# A nanobody against ribosome maturation factor RimM

RimM is a bacterial protein that helps the small ribosomal subunit mature, and the target here was a RimM sequence from Eubacteriales. The site offered a largely hydrophobic group of strands, bordered by a loop, a short helix and the acidic end of the chain.

Target sequence: MTEYFELGRILKPQGIKGEVKLDAFTDGLSRFLDLEFVYFKKTEYERVDIENARIDARYAYLKLRGIDTRDDAEKLRGTLLYIDRAHAAKLPEGAFYIQDLIGCTVKDDTGKALGILQDILQNGAADVYVVKLEKGTCMFPAVGHIVLVRDIENGVITVDAQRLAEVAVYDI

Starting nanobody: QLQLVESGGGLVQAGGSLRLSCTASGSTSFVGWFRQGPGKEREFVAVIFEILGEAYYVDSVKGRFTISRDNAKNTLYLQMNSLKSEDTAVYYCAAKNYGPEIRQYWGKGTRVTVSS

Here is the predicted structure of the unmutated complex.
Amino acid sequence: MTEYFELGRILKPQGIKGEVKLDAFTDGLSRFLDLEFVYFKKTEYERVDIENARIDARYAYLKLRGIDTRDDAEKLRGTLLYIDRAHAAKLPEGAFYIQDLIGCTVKDDTGKALGILQDILQNGAADVYVVKLEKGTCMFPAVGHIVLVRDIENGVITVDAQRLAEVAVYDI
Amino acid sequence: QLQLVESGGGLVQAGGSLRLSCTASGSTSFVGWFRQGPGKEREFVAVIFEILGEAYYVDSVKGRFTISRDNAKNTLYLQMNSLKSEDTAVYYCAAKNYGPEIRQYWGKGTRVTVSS
Repeated sequence: MTEYFELGRILKPQGIKGEVKLDAFTDGLSRFLDLEFVYFKKTEYERVDIENARIDARYAYLKLRGIDTRDDAEKLRGTLLYIDRAHAAKLPEGAFYIQDLIGCTVKDDTGKALGILQDILQNGAADVYVVKLEKGTCMFPAVGHIVLVRDIENGVITVDAQRLAEVAVYDI
Repeated sequence: QLQLVESGGGLVQAGGSLRLSCTASGSTSFVGWFRQGPGKEREFVAVIFEILGEAYYVDSVKGRFTISRDNAKNTLYLQMNSLKSEDTAVYYCAAKNYGPEIRQYWGKGTRVTVSS
């Protein structure tokens, strides 16, 4: 399982007192109002505390401890911010990070291993899973009567064998 | 046994257009179009998932290619606009039979060559 998730990228300084404007990678900006810290990634993940957070319709703005001037904030342009798994925001029930799903073993409900989840297509109303098989690939909609279980802790996704056979697209 | 016959390939200059057709010998559920470029593995181009009612495209052709079908003619189409040299490949259609065992069938392919 992924231990750290990308939250967003610092775009630029905001004002003269060290606030930074963040392009968030998550669905809900309001989560930043509840966060107490984030991480920078250098050689290791380094914790940095959030002194204040505010949001508008499109962006989050963070005052980070130790970042007190526009010059300090300017040095952070382009920097990625992370959160650890233990403090990740609550996901809606049934939601998963794509980063946790990629690389899972895909099995059917008879116990047959199909392959490894290689990619997720998000260009339509439903997600489409792309599974790397021993030979070739398999594509199918990730809808509730096809995908039965997403066991992220064990890295296993379970699908309904019969319904998969009806809809799957193979390139083998 | 279901047979699929592709047509409409050929030589075209970059920026041009082609329309590929795939006719099935019997009642079928079309899956989509795939292609294999020189020295490459076959990749999907456009696929239709009937249960979703929509098509999915590989990023490199999105906005340029359109998949469609004519059920009365048992034919699947691929309209290819704004062709690039990278689109040079043999294009294959795929479909599933209606029957007690669902199997996916491939056509023999039609060659598309896009010249600079």

All structures and binding effects were model predictions, and experiments might show something different. Each candidate carried one substitution in the parent, the best design up to that point.

## The terminal strand and the hydrophobic patch

The first candidate carried Q104V. Binder Gln104 had rested against target Tyr170 and hydrogen-bonded to its backbone. Against the parent, Q104V likely lost on binding by a wide margin. No reliable bound arrangement emerged, possibly because the short, nonpolar valine could not supply that bond.

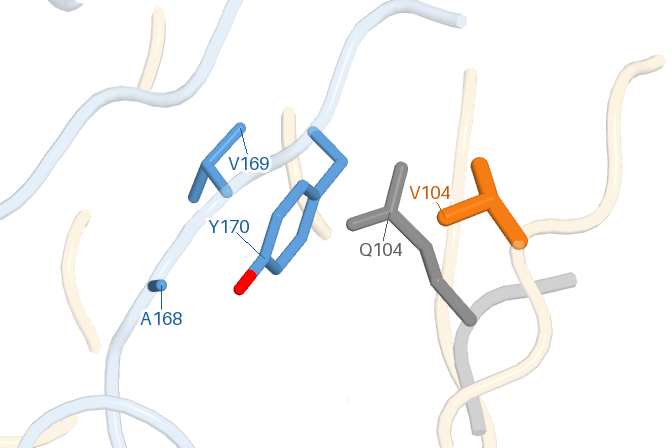
Q104V beside target Ala168, Val169 and Tyr170, with the old side chain gray, the new one orange and target residues blue. Here and below, any dashes link polar atoms that lie close in one sampled model; the discussion ignores those that don't recur across predictions.

F49M replaced binder Phe49, whose ring lay against target Val128, Met139, Phe140, Pro141 and Val169. The substitution greatly reduced predicted affinity. The complex could not be modelled with confidence, suggesting that a flexible hydrophobic chain was a poor substitute for a flat ring.

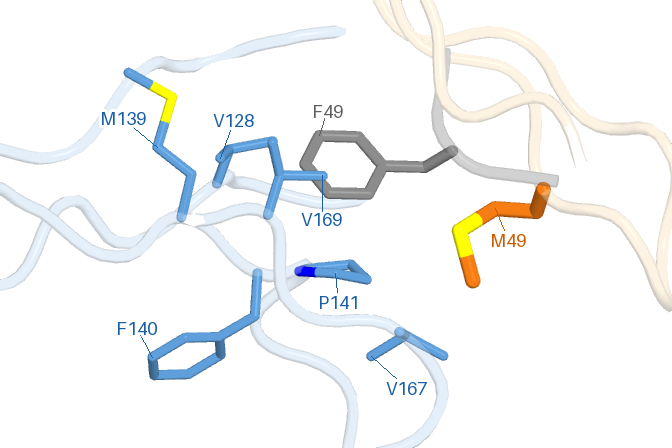
F49M among target Val128, Met139, Phe140, Pro141 and Val169.

G99P changed binder Gly99, which had no consistent contact with RimM. According to the structural model, it increased binding, and the candidate became the parent. Pro99 only grazed target Glu166, so the benefit may have come from stiffening the binder loop.

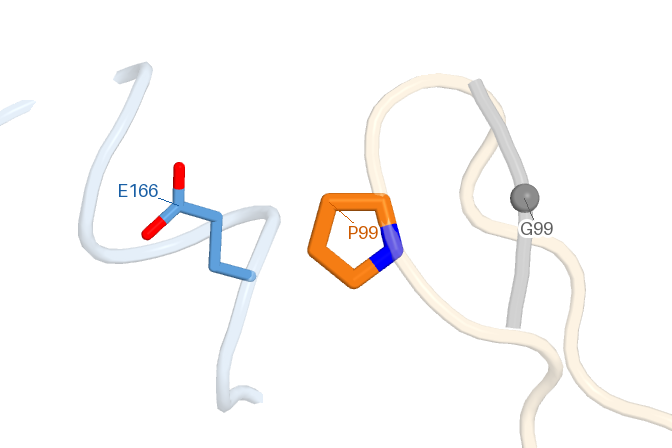
G99P near target Glu166, with the old binder superimposed on the new pose.

F49Y added a hydroxyl to binder Phe49, on the patch around target Met139 and Pro141. Against the parent, it likely lost heavily on binding. The nanobody had no dependable placement; perhaps the patch could neither fit the hydroxyl nor offer it a partner.

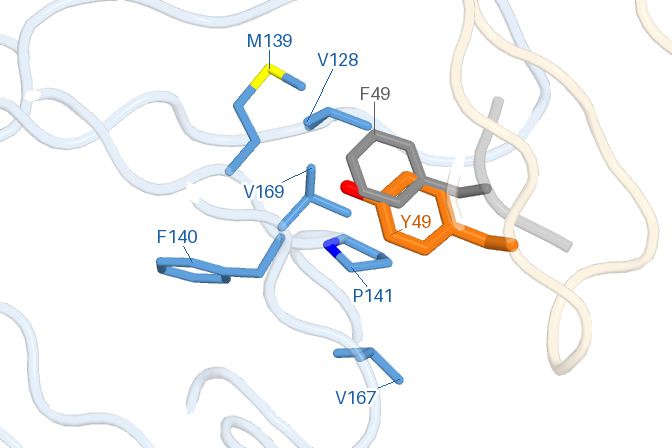
F49Y among target Val128, Met139, Phe140, Pro141 and Val169.

## The helix end, the patch and the adjoining loop

K96I replaced binder Lys96, which donated a hydrogen bond to the backbone of target Ala168. The substitution was roughly neutral for predicted affinity and was not kept. Ile96 merely brushed Ala168, but binder Tyr98 gained contact with target Glu166, which may have offset the missing bond.

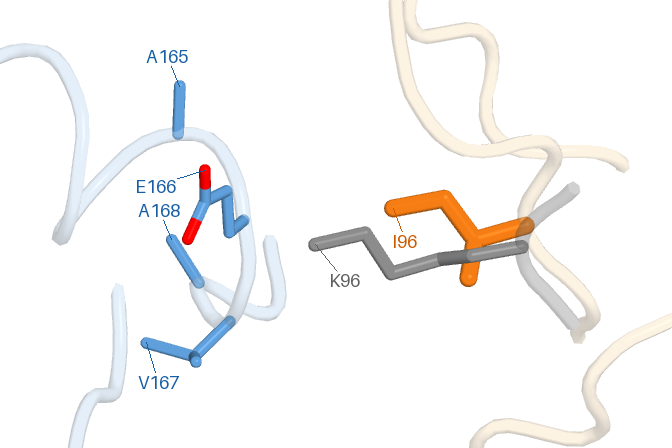
K96I beside target Ala165, Glu166, Val167 and Ala168.

F49R put arginine where binder Phe49 covered target Val128, Pro141 and their nonpolar neighbours. According to the structural model, it sharply decreased binding. No trustworthy complex resulted, consistent with the cost of burying a positive charge.

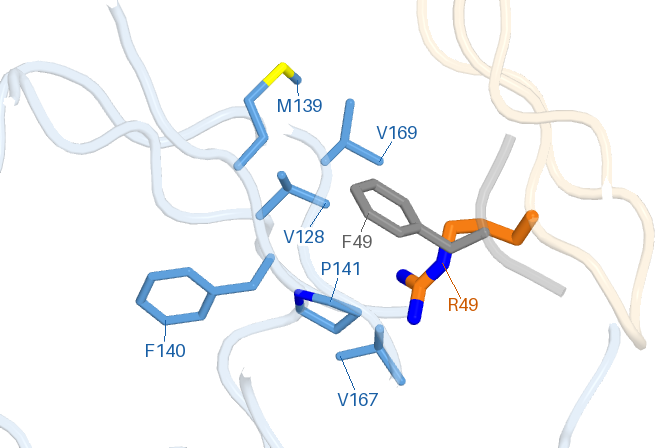
F49R superimposed on the parent's pose, near target Val128, Met139, Pro141 and Val169.

Y56H altered binder Tyr56, which touched target Leu121, Gly124 and Val128 and hydrogen-bonded to the backbone of Ala126. Against the parent, it likely tied on binding, and tyrosine stayed. His56 retained only the Val128 contact, while binder Ile102 lost touch with target Ala165. The contacts did not explain why these losses were tolerated.

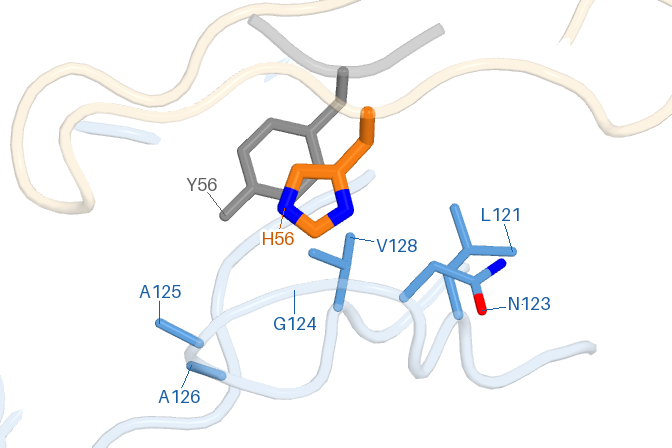
Y56H near target Leu121, Gly124, Ala126 and Val128.

F49E exchanged the ring of binder Phe49, seated against target Met139, Phe140 and Pro141, for an acidic side chain. The substitution severely reduced predicted affinity. The bound arrangement was uncertain, probably because a nonpolar surface could not repay a carboxylate for the water it would shed.

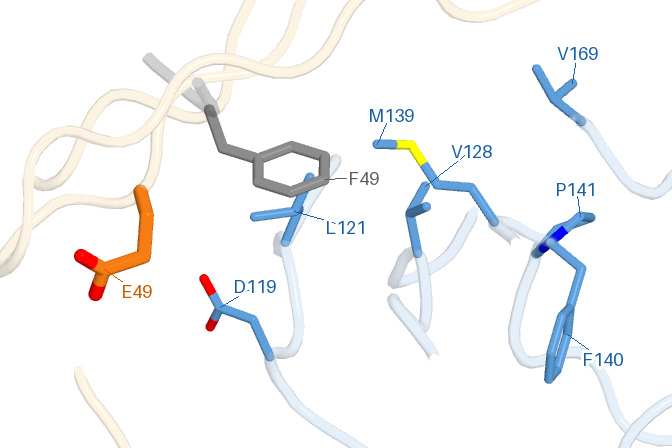
F49E near target Asp119, Leu121, Val128, Met139 and Pro141.

## Around Pro141 and along the helix

L52I moved the branch point of binder Leu52, which lay against target Ala126 and Pro141. According to the structural model, it increased binding, and it joined G99P in the parent. Ile52 kept both partners. Elsewhere, binder Lys96 gained a hydrogen bond to the backbone of target Ala165, while binder Ile102 lost contact with that residue. A small change in seating may have accounted for the gain.

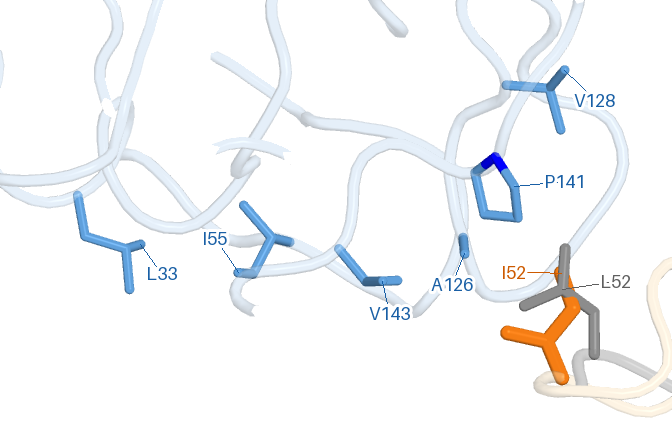
L52I near target Leu33, Ile55, Ala126 and Pro141.

Y98R replaced binder Tyr98, which had no persistent target contact in this parent. The candidate likely tied with the parent on binding and was set aside. Arg98 also found no lasting partner, a plausible reason for the indifference.

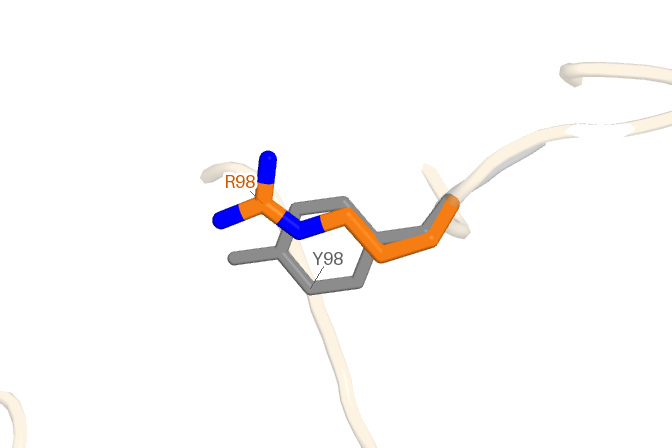
Y98R, with no target residue close enough to be drawn.

K96L removed the amine of binder Lys96, now bonded to the backbones of both target Ala165 and Ala168. The substitution strongly reduced predicted affinity. Leu96 made only glancing contact with target Glu166 and Ala168. Losing two bonds may have cost more than losing one had in K96I, although the replacements also differed in shape.

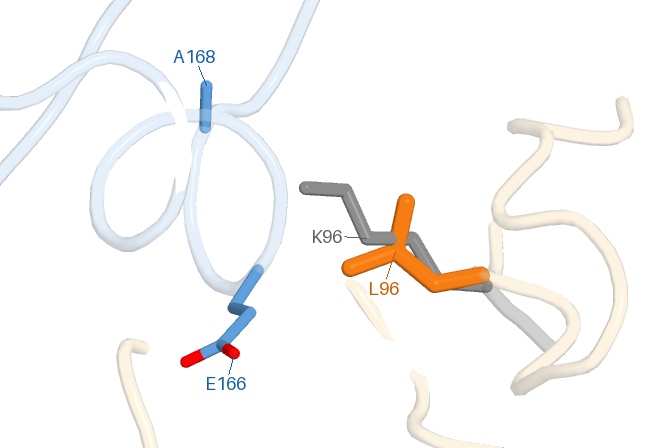
K96L near target Glu166 and Ala168, with the old binder superimposed on the new pose.

## Val169 and the borders of the patch

V31M lengthened binder Val31, which touched target Val169. According to the structural model, it increased binding, and it was carried forward with G99P and L52I. Met31 still met Val169, while binder Val47 reached target Met139 and the backbone of binder Ala55 hydrogen-bonded to target Asn123. Binder Ile51 left target Val167, and binder Glu54 lost its contact with target Gly124 and its bond to the Ala125 backbone. The longer side chain seemed to act by resettling the wider interface.

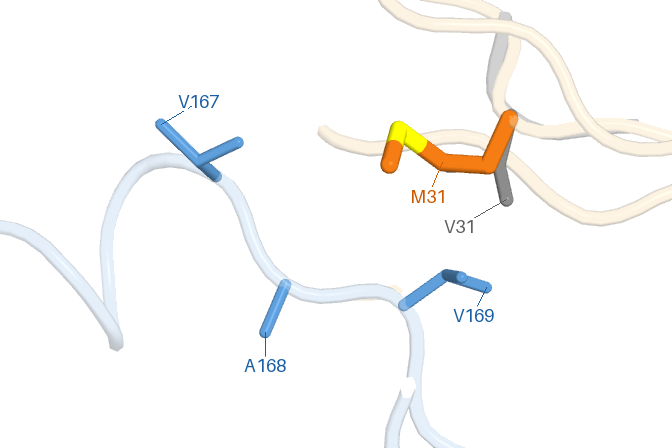
V31M near target Val167, Ala168 and Val169, with the old binder superimposed on the new pose.

Q104I replaced binder Gln104, still lying against target Tyr170 and bonded to its backbone. Against the parent, it likely lost substantially on binding. Ile104 and binder Phe30 now touched target Val169, whereas binder Met31 and Phe34 no longer did, and binder Ile102 parted from target Glu166. As with valine, the missing hydrogen bond was a likely cause.

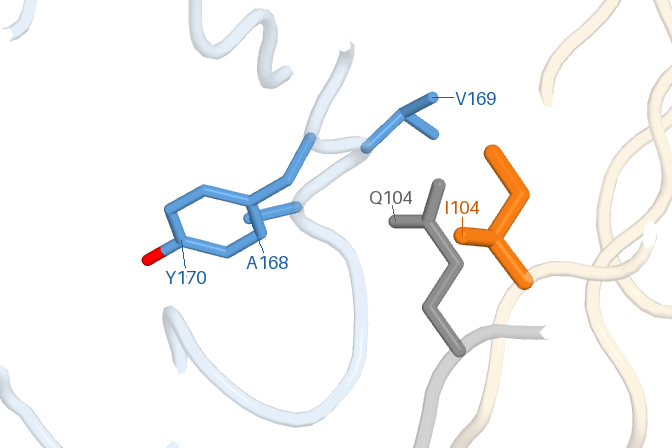
Q104I beside target Ala168, Val169 and Tyr170.

I52V shortened binder Ile52, which contacted target Ala126 and Pro141. The substitution was about neutral for predicted affinity, so isoleucine remained. Val52 touched only Pro141, but binder Ile51 regained target Val167, perhaps in compensation.

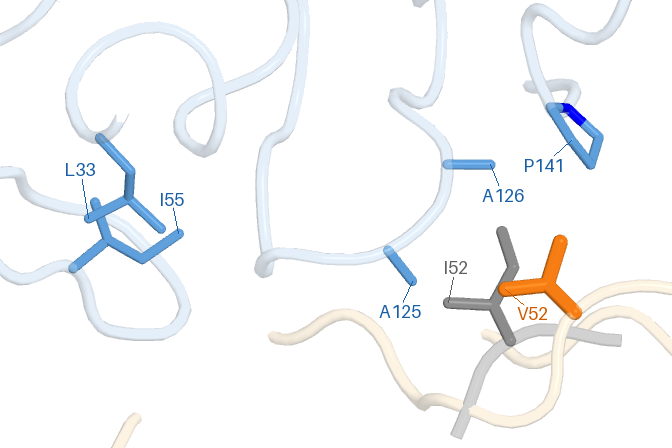
I52V near target Leu33, Ile55, Ala126 and Pro141.

K96F placed an aromatic ring where binder Lys96 bonded to the backbones of target Ala165 and Ala168. According to the structural model, it greatly decreased binding. No convincing bound arrangement was found; the ring could supply neither bond and may also have crowded the helix end.

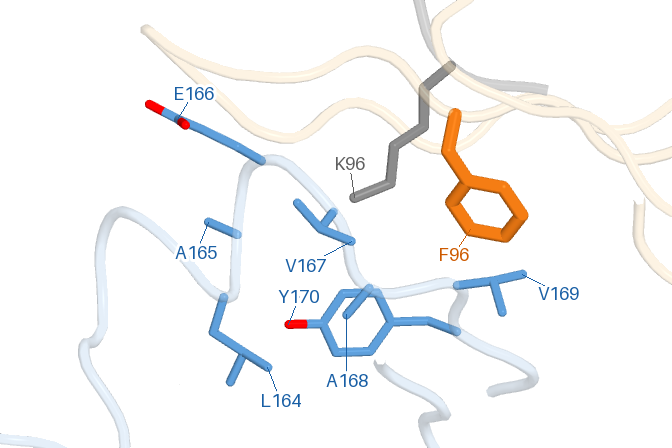
K96F superimposed on the parent's pose, beside target Leu164 through Tyr170.

## The interface as a whole

The best design combined V31M, L52I and G99P. It was predicted to bind far better than the starting nanobody, and its interface was modelled with confidence.

Final nanobody: QLQLVESGGGLVQAGGSLRLSCTASGSTSFMGWFRQGPGKEREFVAVIFEIIGEAYYVDSVKGRFTISRDNAKNTLYLQMNSLKSEDTAVYYCAAKNYPPEIRQYWGKGTRVTVSS

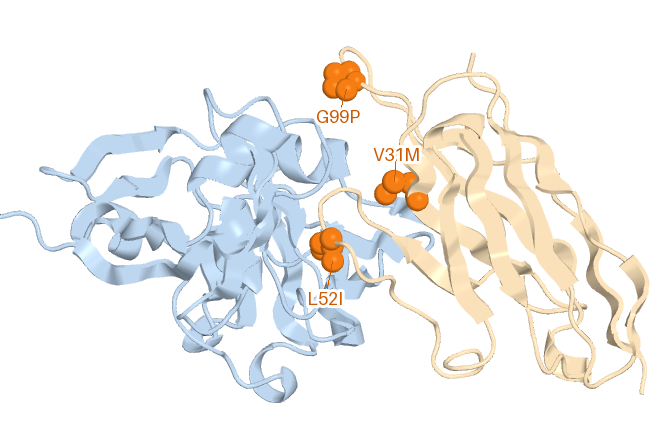
The final complex, with the target pale blue, the binder pale orange and side chains that differ from the start as orange spheres.

The predictions favored a hydrophobic centre bordered by hydrogen bonds to the target's backbone. At binder position 49 they favored phenylalanine, and disfavored flexible, hydroxylated or charged replacements. They favored glutamine over branched nonpolar residues at 104, opposite target Tyr170. Lysine suited position 96, where it reached the carbonyls of target Ala165 and Ala168. Leucine and phenylalanine were costly there, although isoleucine was tolerated in an earlier parent.

Around these anchors, the predictions preferred methionine at binder position 31, proline at 99 and a β-branched residue at 52, where valine did about as well as isoleucine. Positions 56 and 98 each tolerated the one alternative tried. Binder Arg42 formed a salt bridge with target Asp171, and binder Phe34, Phe44 and Trp106 added aromatic packing, but their importance went untested. Above all, the predictions argued against putting polarity on the central patch or trading the hydrogen-bonding side chains at 96 and 104 for hydrophobic ones.